The target is an endospore appendages core domain-containing protein from Paenibacillus.

Target sequence: MSGCSCNKGSKDDCCFTCCKEEHMVQDKICSSFVIATGTAARTIFTSVGVDARNFFASGTITYGDGTGTISVQFLLGTTLSGPAILVDPGSTLSFTKTNFNSIQITAASATAETPAQGELCLTPRYRV

Starting nanobody, numbered sequentially along the chain: EVQLVESGGGLVQAGGSLRLSCVASGIDVRLYFMAWYRQPPGNERDWVATIYGSRIEYADSVKGRFTVSRDNAKNTLYLQMNSLEPEDTATYYCWDGLYQIWGQGTLVTVSS

Predicted starting complex, target first:
Amino acid sequence: MSGCSCNKGSKDDCCFTCCKEEHMVQDKICSSFVIATGTAARTIFTSVGVDARNFFASGTITYGDGTGTISVQFLLGTTLSGPAILVDPGSTLSFTKTNFNSIQITAASATAETPAQGELCLTPRYRV
Amino acid sequence: EVQLVESGGGLVQAGGSLRLSCVASGIDVRLYFMAWYRQPPGNERDWVATIYGSRIEYADSVKGRFTVSRDNAKNTLYLQMNSLEPEDTATYYCWDGLYQIWGQGTLVTVSS
């Protein structure tokens, strides 16, 4: 049943005025990462000033060059939001996630000689 | 609170074997990315091996000599070190890659 009805002496133009503005969609954000030290997690994304409970993002993490598996961790504060995800060299992780405010990558086998390199791209969404 | 406690280090002759243990509390060793590192005297920590699920990766310098295993019932990660060489002398650390927690380390000394 349509919830759109108009009593202004018109027939069906009510649906035109019932359309609401869509959620704001930010432009695609891409950044590269280089991890040369396996003992430190690298934060590759941090959201700024938004309530993580209303935050969505879709994106990709492309693991380009490296010799070992990387671990991708979505965090809400200091707490892991869902399980960590392993990505092999040459592979891409595609994701759609909510309830996080940062992304960290750990590449345990990385060294300055054989760094783990790749790219994060995401499209964040916020409520306004 | 997450804690990692290593044990099993000691003095061993070259060619010998030693098994290190890392007892975890506050995390489930089955679900987390964990690793062994070592720090030779006067040097930086070097990566030794990583385990996640059934996947295990080793540094080239220890491949074939060291073996990582897990006892899920005891929530414990092991490092079996065989054919030890004086170059393996180091403090060995267990590390949790999700929360970046280190143990206190256990010293392994390999004499020639």

Nothing here was measured: all structures and outcomes are computed predictions.

## Mutant 1

What happens with methionine in place of Tyr52 and tryptophan in place of Glu57, both in the binder's CDR2 loop?

Result: The mutant ranks lower than the starting design, our current lead. In the lead, Tyr52 hydrogen-bonds to the backbone of target Ala84 and rests on target Leu86, while Glu57 hydrogen-bonds to target Thr69. The mutant has no reliable pose, and either substitution could be responsible.

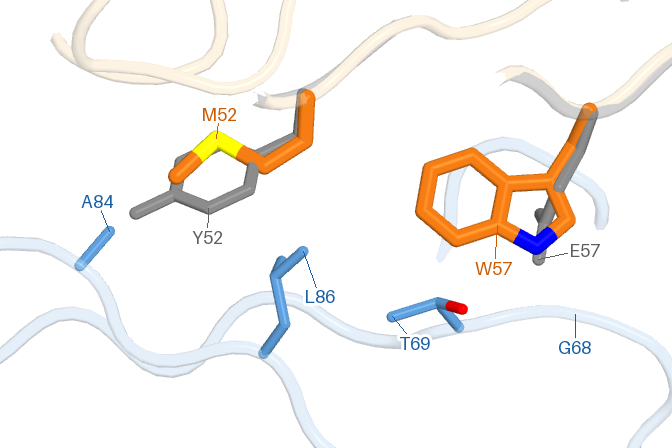
Met52 and Trp57 overlaid on the earlier pose near target Gly68, Thr69, Ala84 and Leu86, with old side chains gray, new ones orange and target residues blue. These views use one predicted model apiece and draw its polar contacts as dashes; a bond that most other predictions lack is treated as absent in the text.

## Mutant 2

How about proline in place of Tyr52 and threonine in place of Glu57?

Result: This pair ranks lower, and its placement is uncertain. Proline has no hydroxyl to offer target Ala84, and threonine may be too short to bond with target Thr69 as glutamate does.

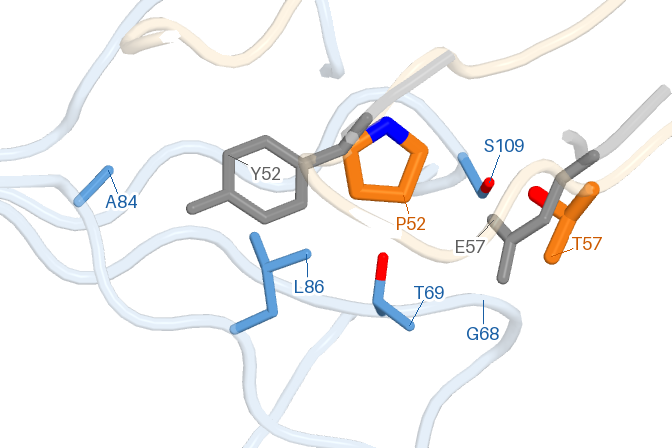
Pro52 and Thr57 near target Thr69, Ala84 and Leu86.

## Mutant 3

What about lysine in place of Glu57, with proline in place of Leu98 in CDR3?

Result: The ranking is lower, with no dependable pose. Lysine cannot accept hydrogen bonds from target Thr69, and proline constrains the backbone where Leu98 lay against target Gln73 and Leu80. Either might hurt.

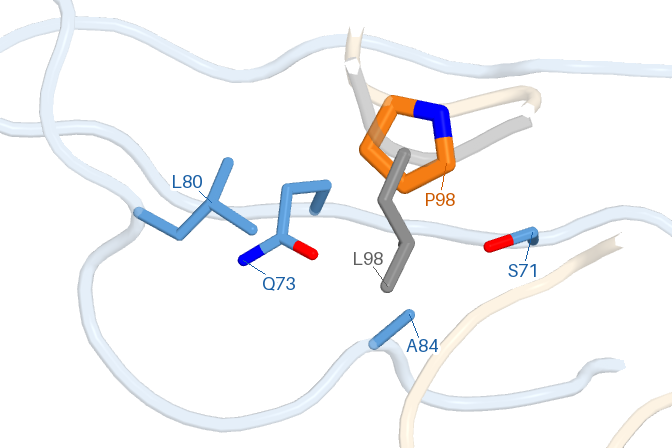
Pro98 near target Gln73 and Leu80.

## Mutant 4

What does arginine in place of Gly53 do in CDR2?

Result: It ranks lower. Gly53 has no steady contact with the target and the mutant's position is unresolved, so contacts do not explain this.

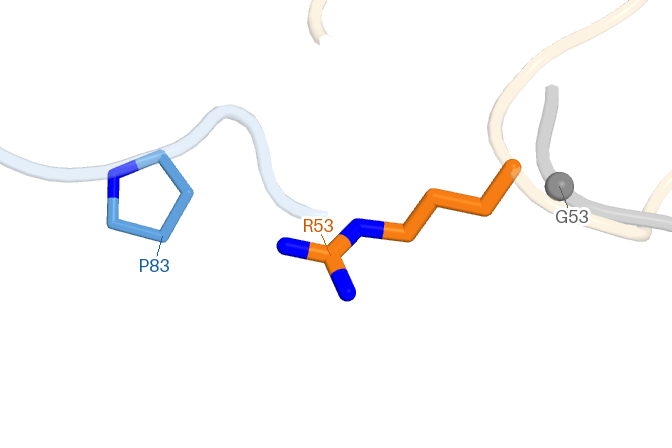
Arg53 near target Pro83.

## Mutant 5

And glycine in place of Leu98?

Result: This mutant ranks higher and becomes the current lead. Gly98 only grazes target Gln73 and Leu80, but the binder's Tyr32, Phe33 and Tyr52 gain packing on target Leu80, Leu86 and Ala84, respectively. Hydrogen bonds from Tyr37 to target Ala108 and from Arg55 to target Thr69 disappear. Removing leucine's bulk may let neighboring loops settle closer.

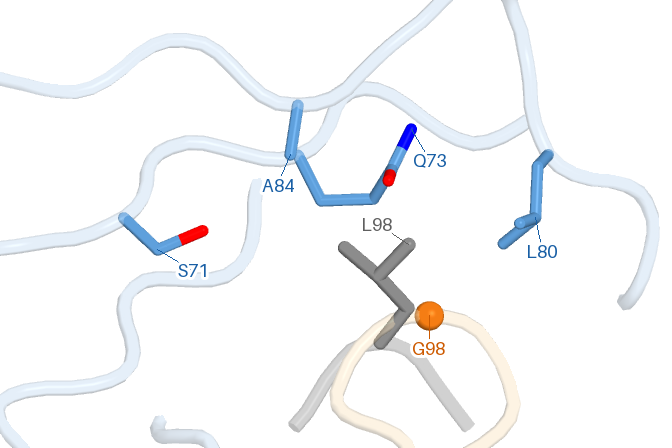
Gly98 near target Gln73 and Leu80.

## Mutant 6

Does aspartate in place of Glu57 make a difference?

Result: It ranks lower than the new lead. Aspartate keeps a hydrogen bond to the side chain of target Thr69 but loses the backbone bond and the packing there. Since the charge is unchanged, reach probably matters.

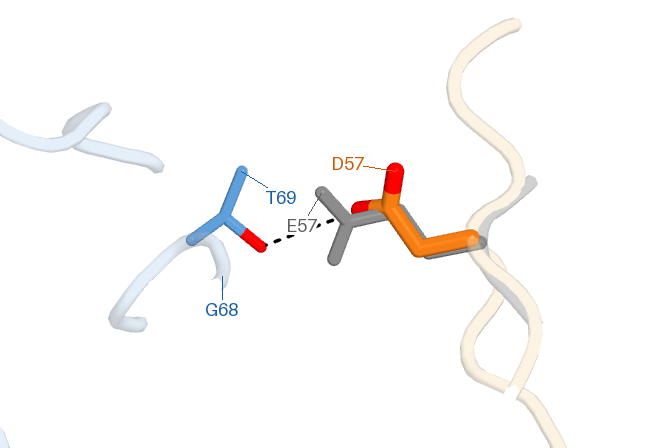
Asp57 near target Gly68 and Thr69.

## Mutant 7

What does arginine in place of Gly53 do now that Gly98 is present?

Result: The ranking is about level, and the lead stays. Arginine merely brushes target Pro83, where glycine made no lasting contact. Compared with mutant 4, this suggests that a substitution's cost depends on its background.

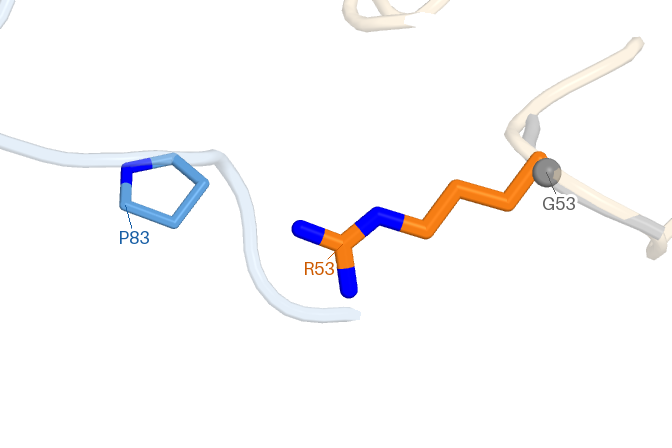
Arg53 beside target Pro83.

## Mutant 8

What follows from glutamine in place of Phe33 in CDR1 and serine in place of Gln100 in CDR3?

Result: The mutant ranks far lower and cannot be placed reliably. Phe33 covered target Ser71, Leu86 and Thr106, while Gln100 hydrogen-bonded to target Ala41 and Gln104. Losing the ring, the reach or both could account for it.

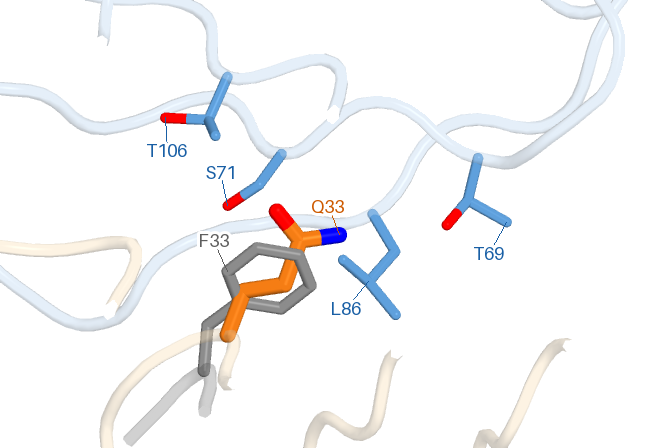
Gln33 near target Ser71, Leu86 and Thr106.

## Mutant 9

How does tryptophan in place of Gly98 fare?

Result: It ranks far lower, without a trustworthy pose. Glycine sat at the edge of target Gln73 and Leu80, where a large double ring probably lacks room.

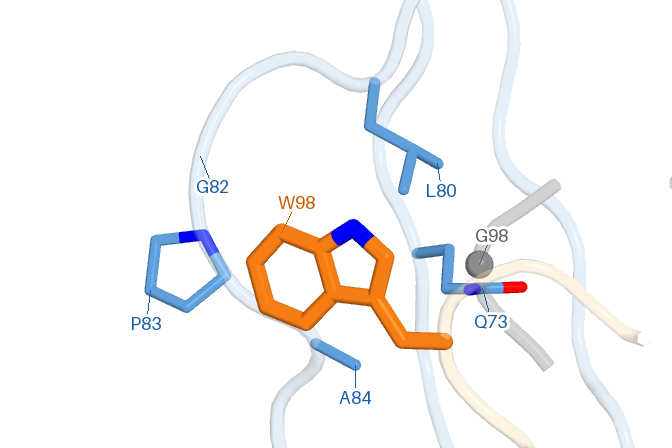
Trp98 near target Gln73, Leu80 and Pro83.

## Mutant 10

What about glutamine in place of Tyr52 and phenylalanine in place of Tyr99 in CDR3?

Result: Together they rank far lower, and no clear pose emerges. Glutamine lacks the ring that lay on target Ala84 and Leu86. Phenylalanine keeps the ring that met target Leu80, though its own effect is unknown.

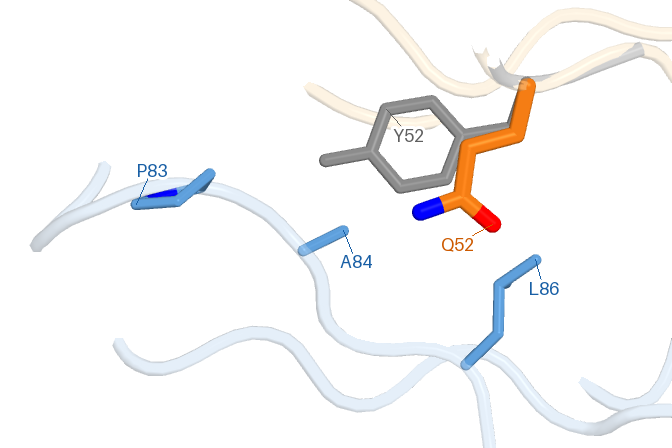
Gln52 overlaid on the earlier pose near target Pro83, Ala84 and Leu86.

## Mutant 11

Suppose we put isoleucine in place of Tyr52 and lysine in place of Glu57?

Result: The ranking is far lower and the docking uncertain. Isoleucine's side chain cannot bond to target Ala84, and lysine reverses the charge beside target Thr69. Their effects cannot be separated.

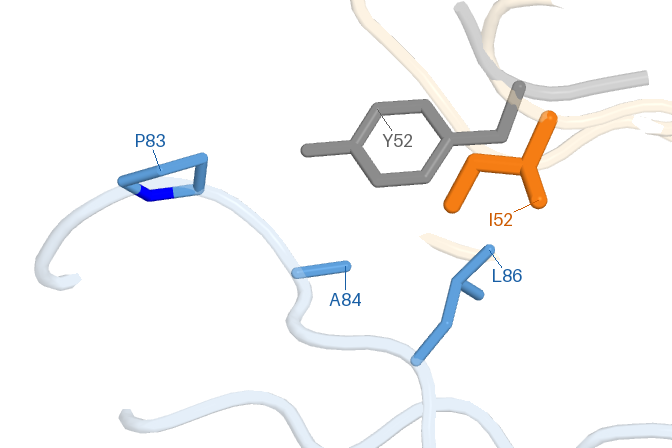
Ile52 near target Pro83, Ala84 and Leu86.

## Mutant 12

What does phenylalanine in place of Tyr52 do alone?

Result: This mutant ranks far lower, with no reliable placement. Only a hydroxyl has gone, so its hydrogen bond to the backbone of target Ala84 appears crucial. That fits every replacement tried here.

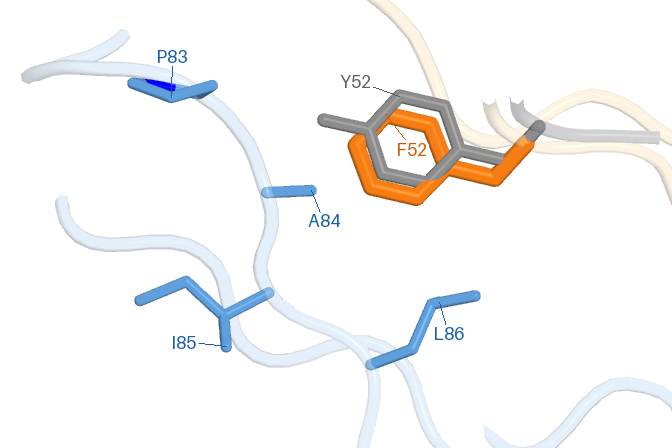
Phe52 near target Ala84 and Leu86.

## Mutant 13

How about isoleucine in place of Thr50 in CDR2, with phenylalanine in place of Tyr99?

Result: The pair ranks far lower and lacks a convincing pose. Thr50 scarcely reached target Ala108, and Tyr99 leaned on target Leu80. Each substitution removes a hydroxyl, but these contacts do not explain the drop.

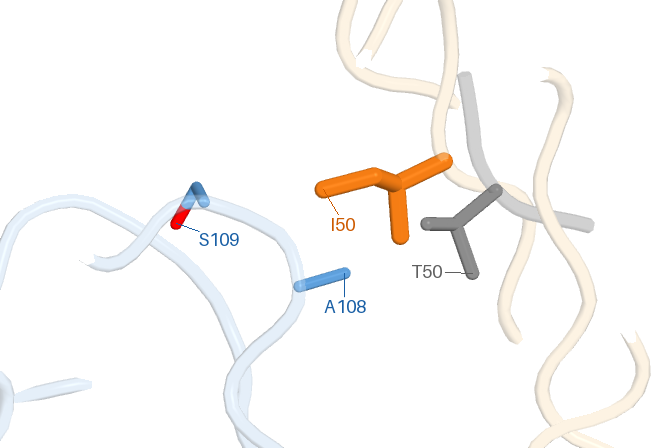
Ile50 near target Ala108 and Ser109.

## Mutant 14

What happens with tyrosine in place of Phe33 and alanine in place of Gly97 in CDR3?

Result: The mutant ranks higher, and both substitutions enter the current lead. Tyr33 keeps the contacts with target Ser71, Leu86 and Thr106 and adds target Ala108. Ala97 presses on target Thr106, where glycine had no steady contact, although Gln100 loses its bond to target Gln104. Either small addition may improve the fit over the target's strands.

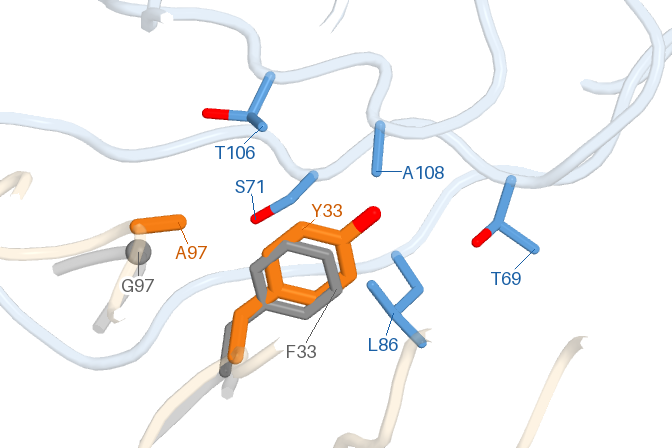
Tyr33 and Ala97 near target Ser71, Leu86, Thr106 and Ala108.

## Mutant 15

And glutamate in place of Gly98, with leucine in place of Gln100?

Result: These rank far lower, leaving the pose in doubt. Glutamate puts a charge near the nonpolar target Leu80, and leucine's side chain cannot replace glutamine's hydrogen bond to target Ala41. Both are plausible costs.

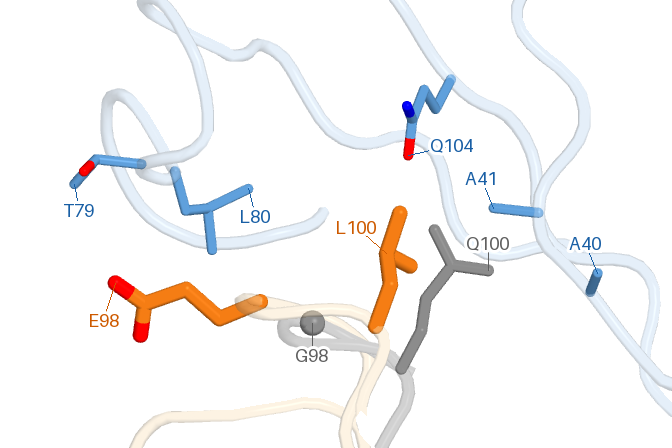
Glu98 and Leu100 near target Ala41, Leu80 and Gln104.

## Mutant 16

What about lysine in place of Arg55 in CDR2 and valine in place of Gly98?

Result: The pair ranks higher and is carried forward as the current lead. Lys55 still lies on target Leu86 but loses arginine's salt bridge to target Asp88. Where glycine barely met target Leu80, Val98 packs against target Leu75 and Leu80, and its backbone bonds to target Gln104. The binder's Tyr99 shifts from target Leu80 to Thr78. Valine may fill this patch without leucine's crowding, though neither substitution is tested alone.

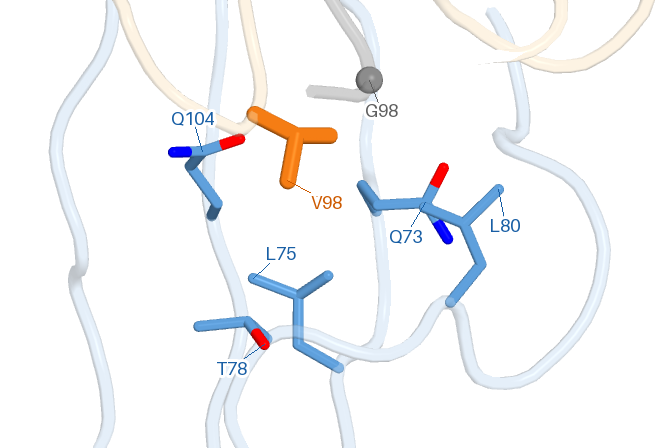
Val98 near target Leu75, Leu80 and Gln104.

## Mutant 17

What follows from arginine in place of Leu31 and phenylalanine in place of Tyr33, both in CDR1?

Result: The ranking is far lower, with no settled pose. Leu31 only skimmed target Leu80, while Tyr33 covered target Ser71, Leu86 and Thr106. Earlier leads tolerated Phe33, which casts suspicion on the new charge without isolating it.

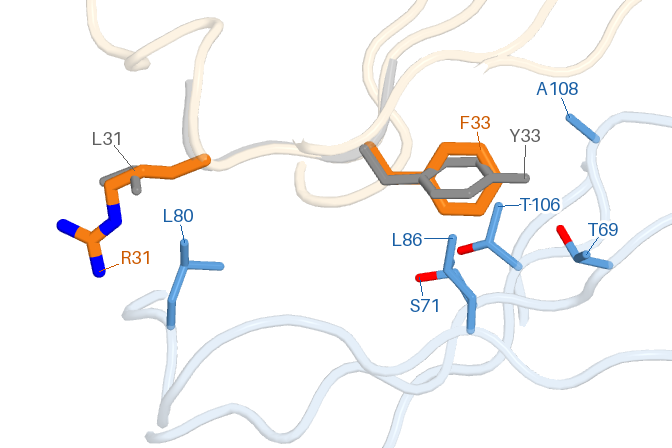
Arg31 and Phe33 overlaid on the earlier pose near target Ser71, Leu80, Leu86 and Thr106.

## Mutant 18

How do phenylalanine in place of Tyr52 and phenylalanine in place of Ala97 fare?

Result: They rank far lower, and the placement is unreliable. Losing the hydroxyl that bonds to target Ala84 was already costly in mutant 12. A ring may also crowd target Gln104 and Thr106, which Ala97 contacts.

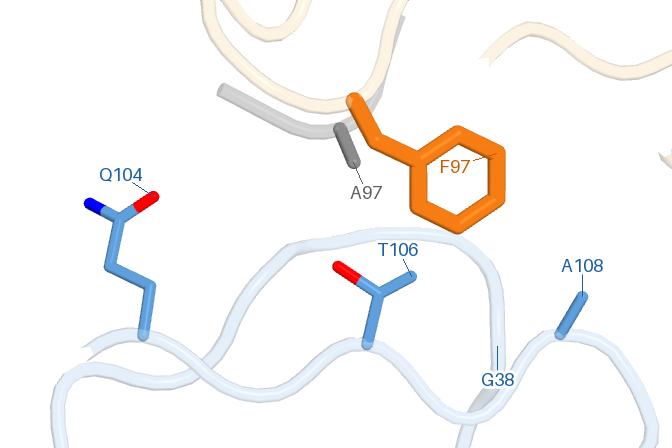
Phe97 near target Gln104 and Thr106.

## Mutant 19

What does glutamate in place of Tyr32 do in CDR1?

Result: It ranks far lower and yields no credible pose. Tyr32 rested on target Leu80, and a charged carboxylate is probably a poor partner for that hydrocarbon.

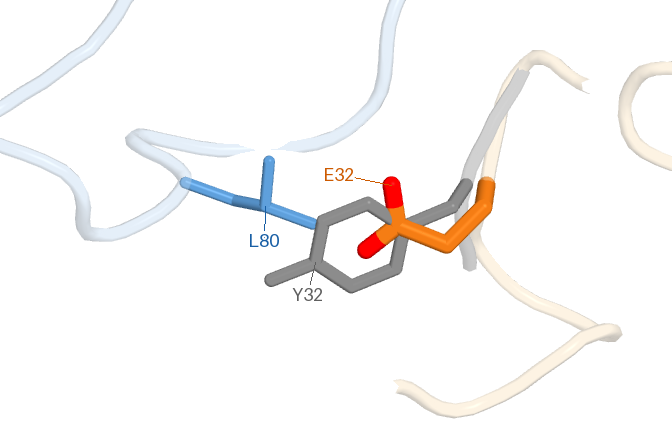
Glu32 overlaid on the earlier pose near target Leu80.

## What the target wants

The best design is mutant 16, which differs from the start at Tyr33, Lys55, Ala97 and Val98. It ranks far higher than the start, and its interface is predicted with moderate confidence.

Final sequence: EVQLVESGGGLVQAGGSLRLSCVASGIDVRLYYMAWYRQPPGNERDWVATIYGSKIEYADSVKGRFTVSRDNAKNTLYLQMNSLEPEDTATYYCWDAVYQIWGQGTLVTVSS

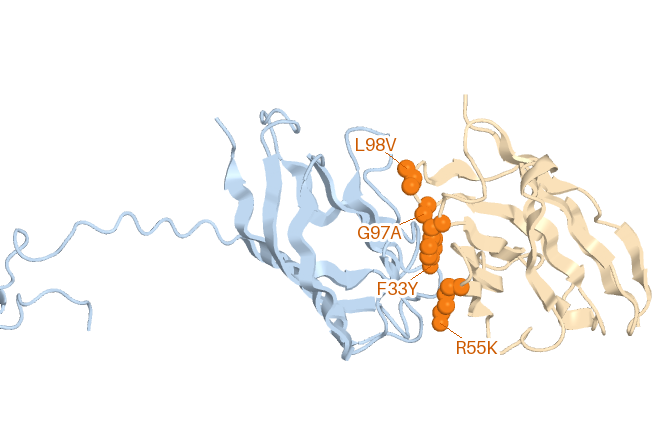
The final complex, with the target pale blue, the binder pale orange and side chains that differ from the start as orange spheres.

In the binder's CDR2, the predictions favor Tyr52, whose hydroxyl reaches the backbone of target Ala84, and Glu57, which is long enough to bond to both the side chain and backbone of target Thr69. The salt bridge from position 55 appears dispensable.

In CDR1, they favor aromatic rings: Tyr32 on target Leu80, and Tyr33 across target Ser71, Leu86 and Thr106. In CDR3, they favor compact nonpolar side chains, with Ala97 on target Thr106 and Val98 against target Leu75 and Leu80. The binder's Tyr37, Trp47, Trp95, Tyr99 and Gln100 complete the modelled interface, though none is tested alone.

The predictions argue against removing the hydroxyl at binder position 52, shortening Glu57, putting a bulky ring at position 98, or placing a charge against target Leu80.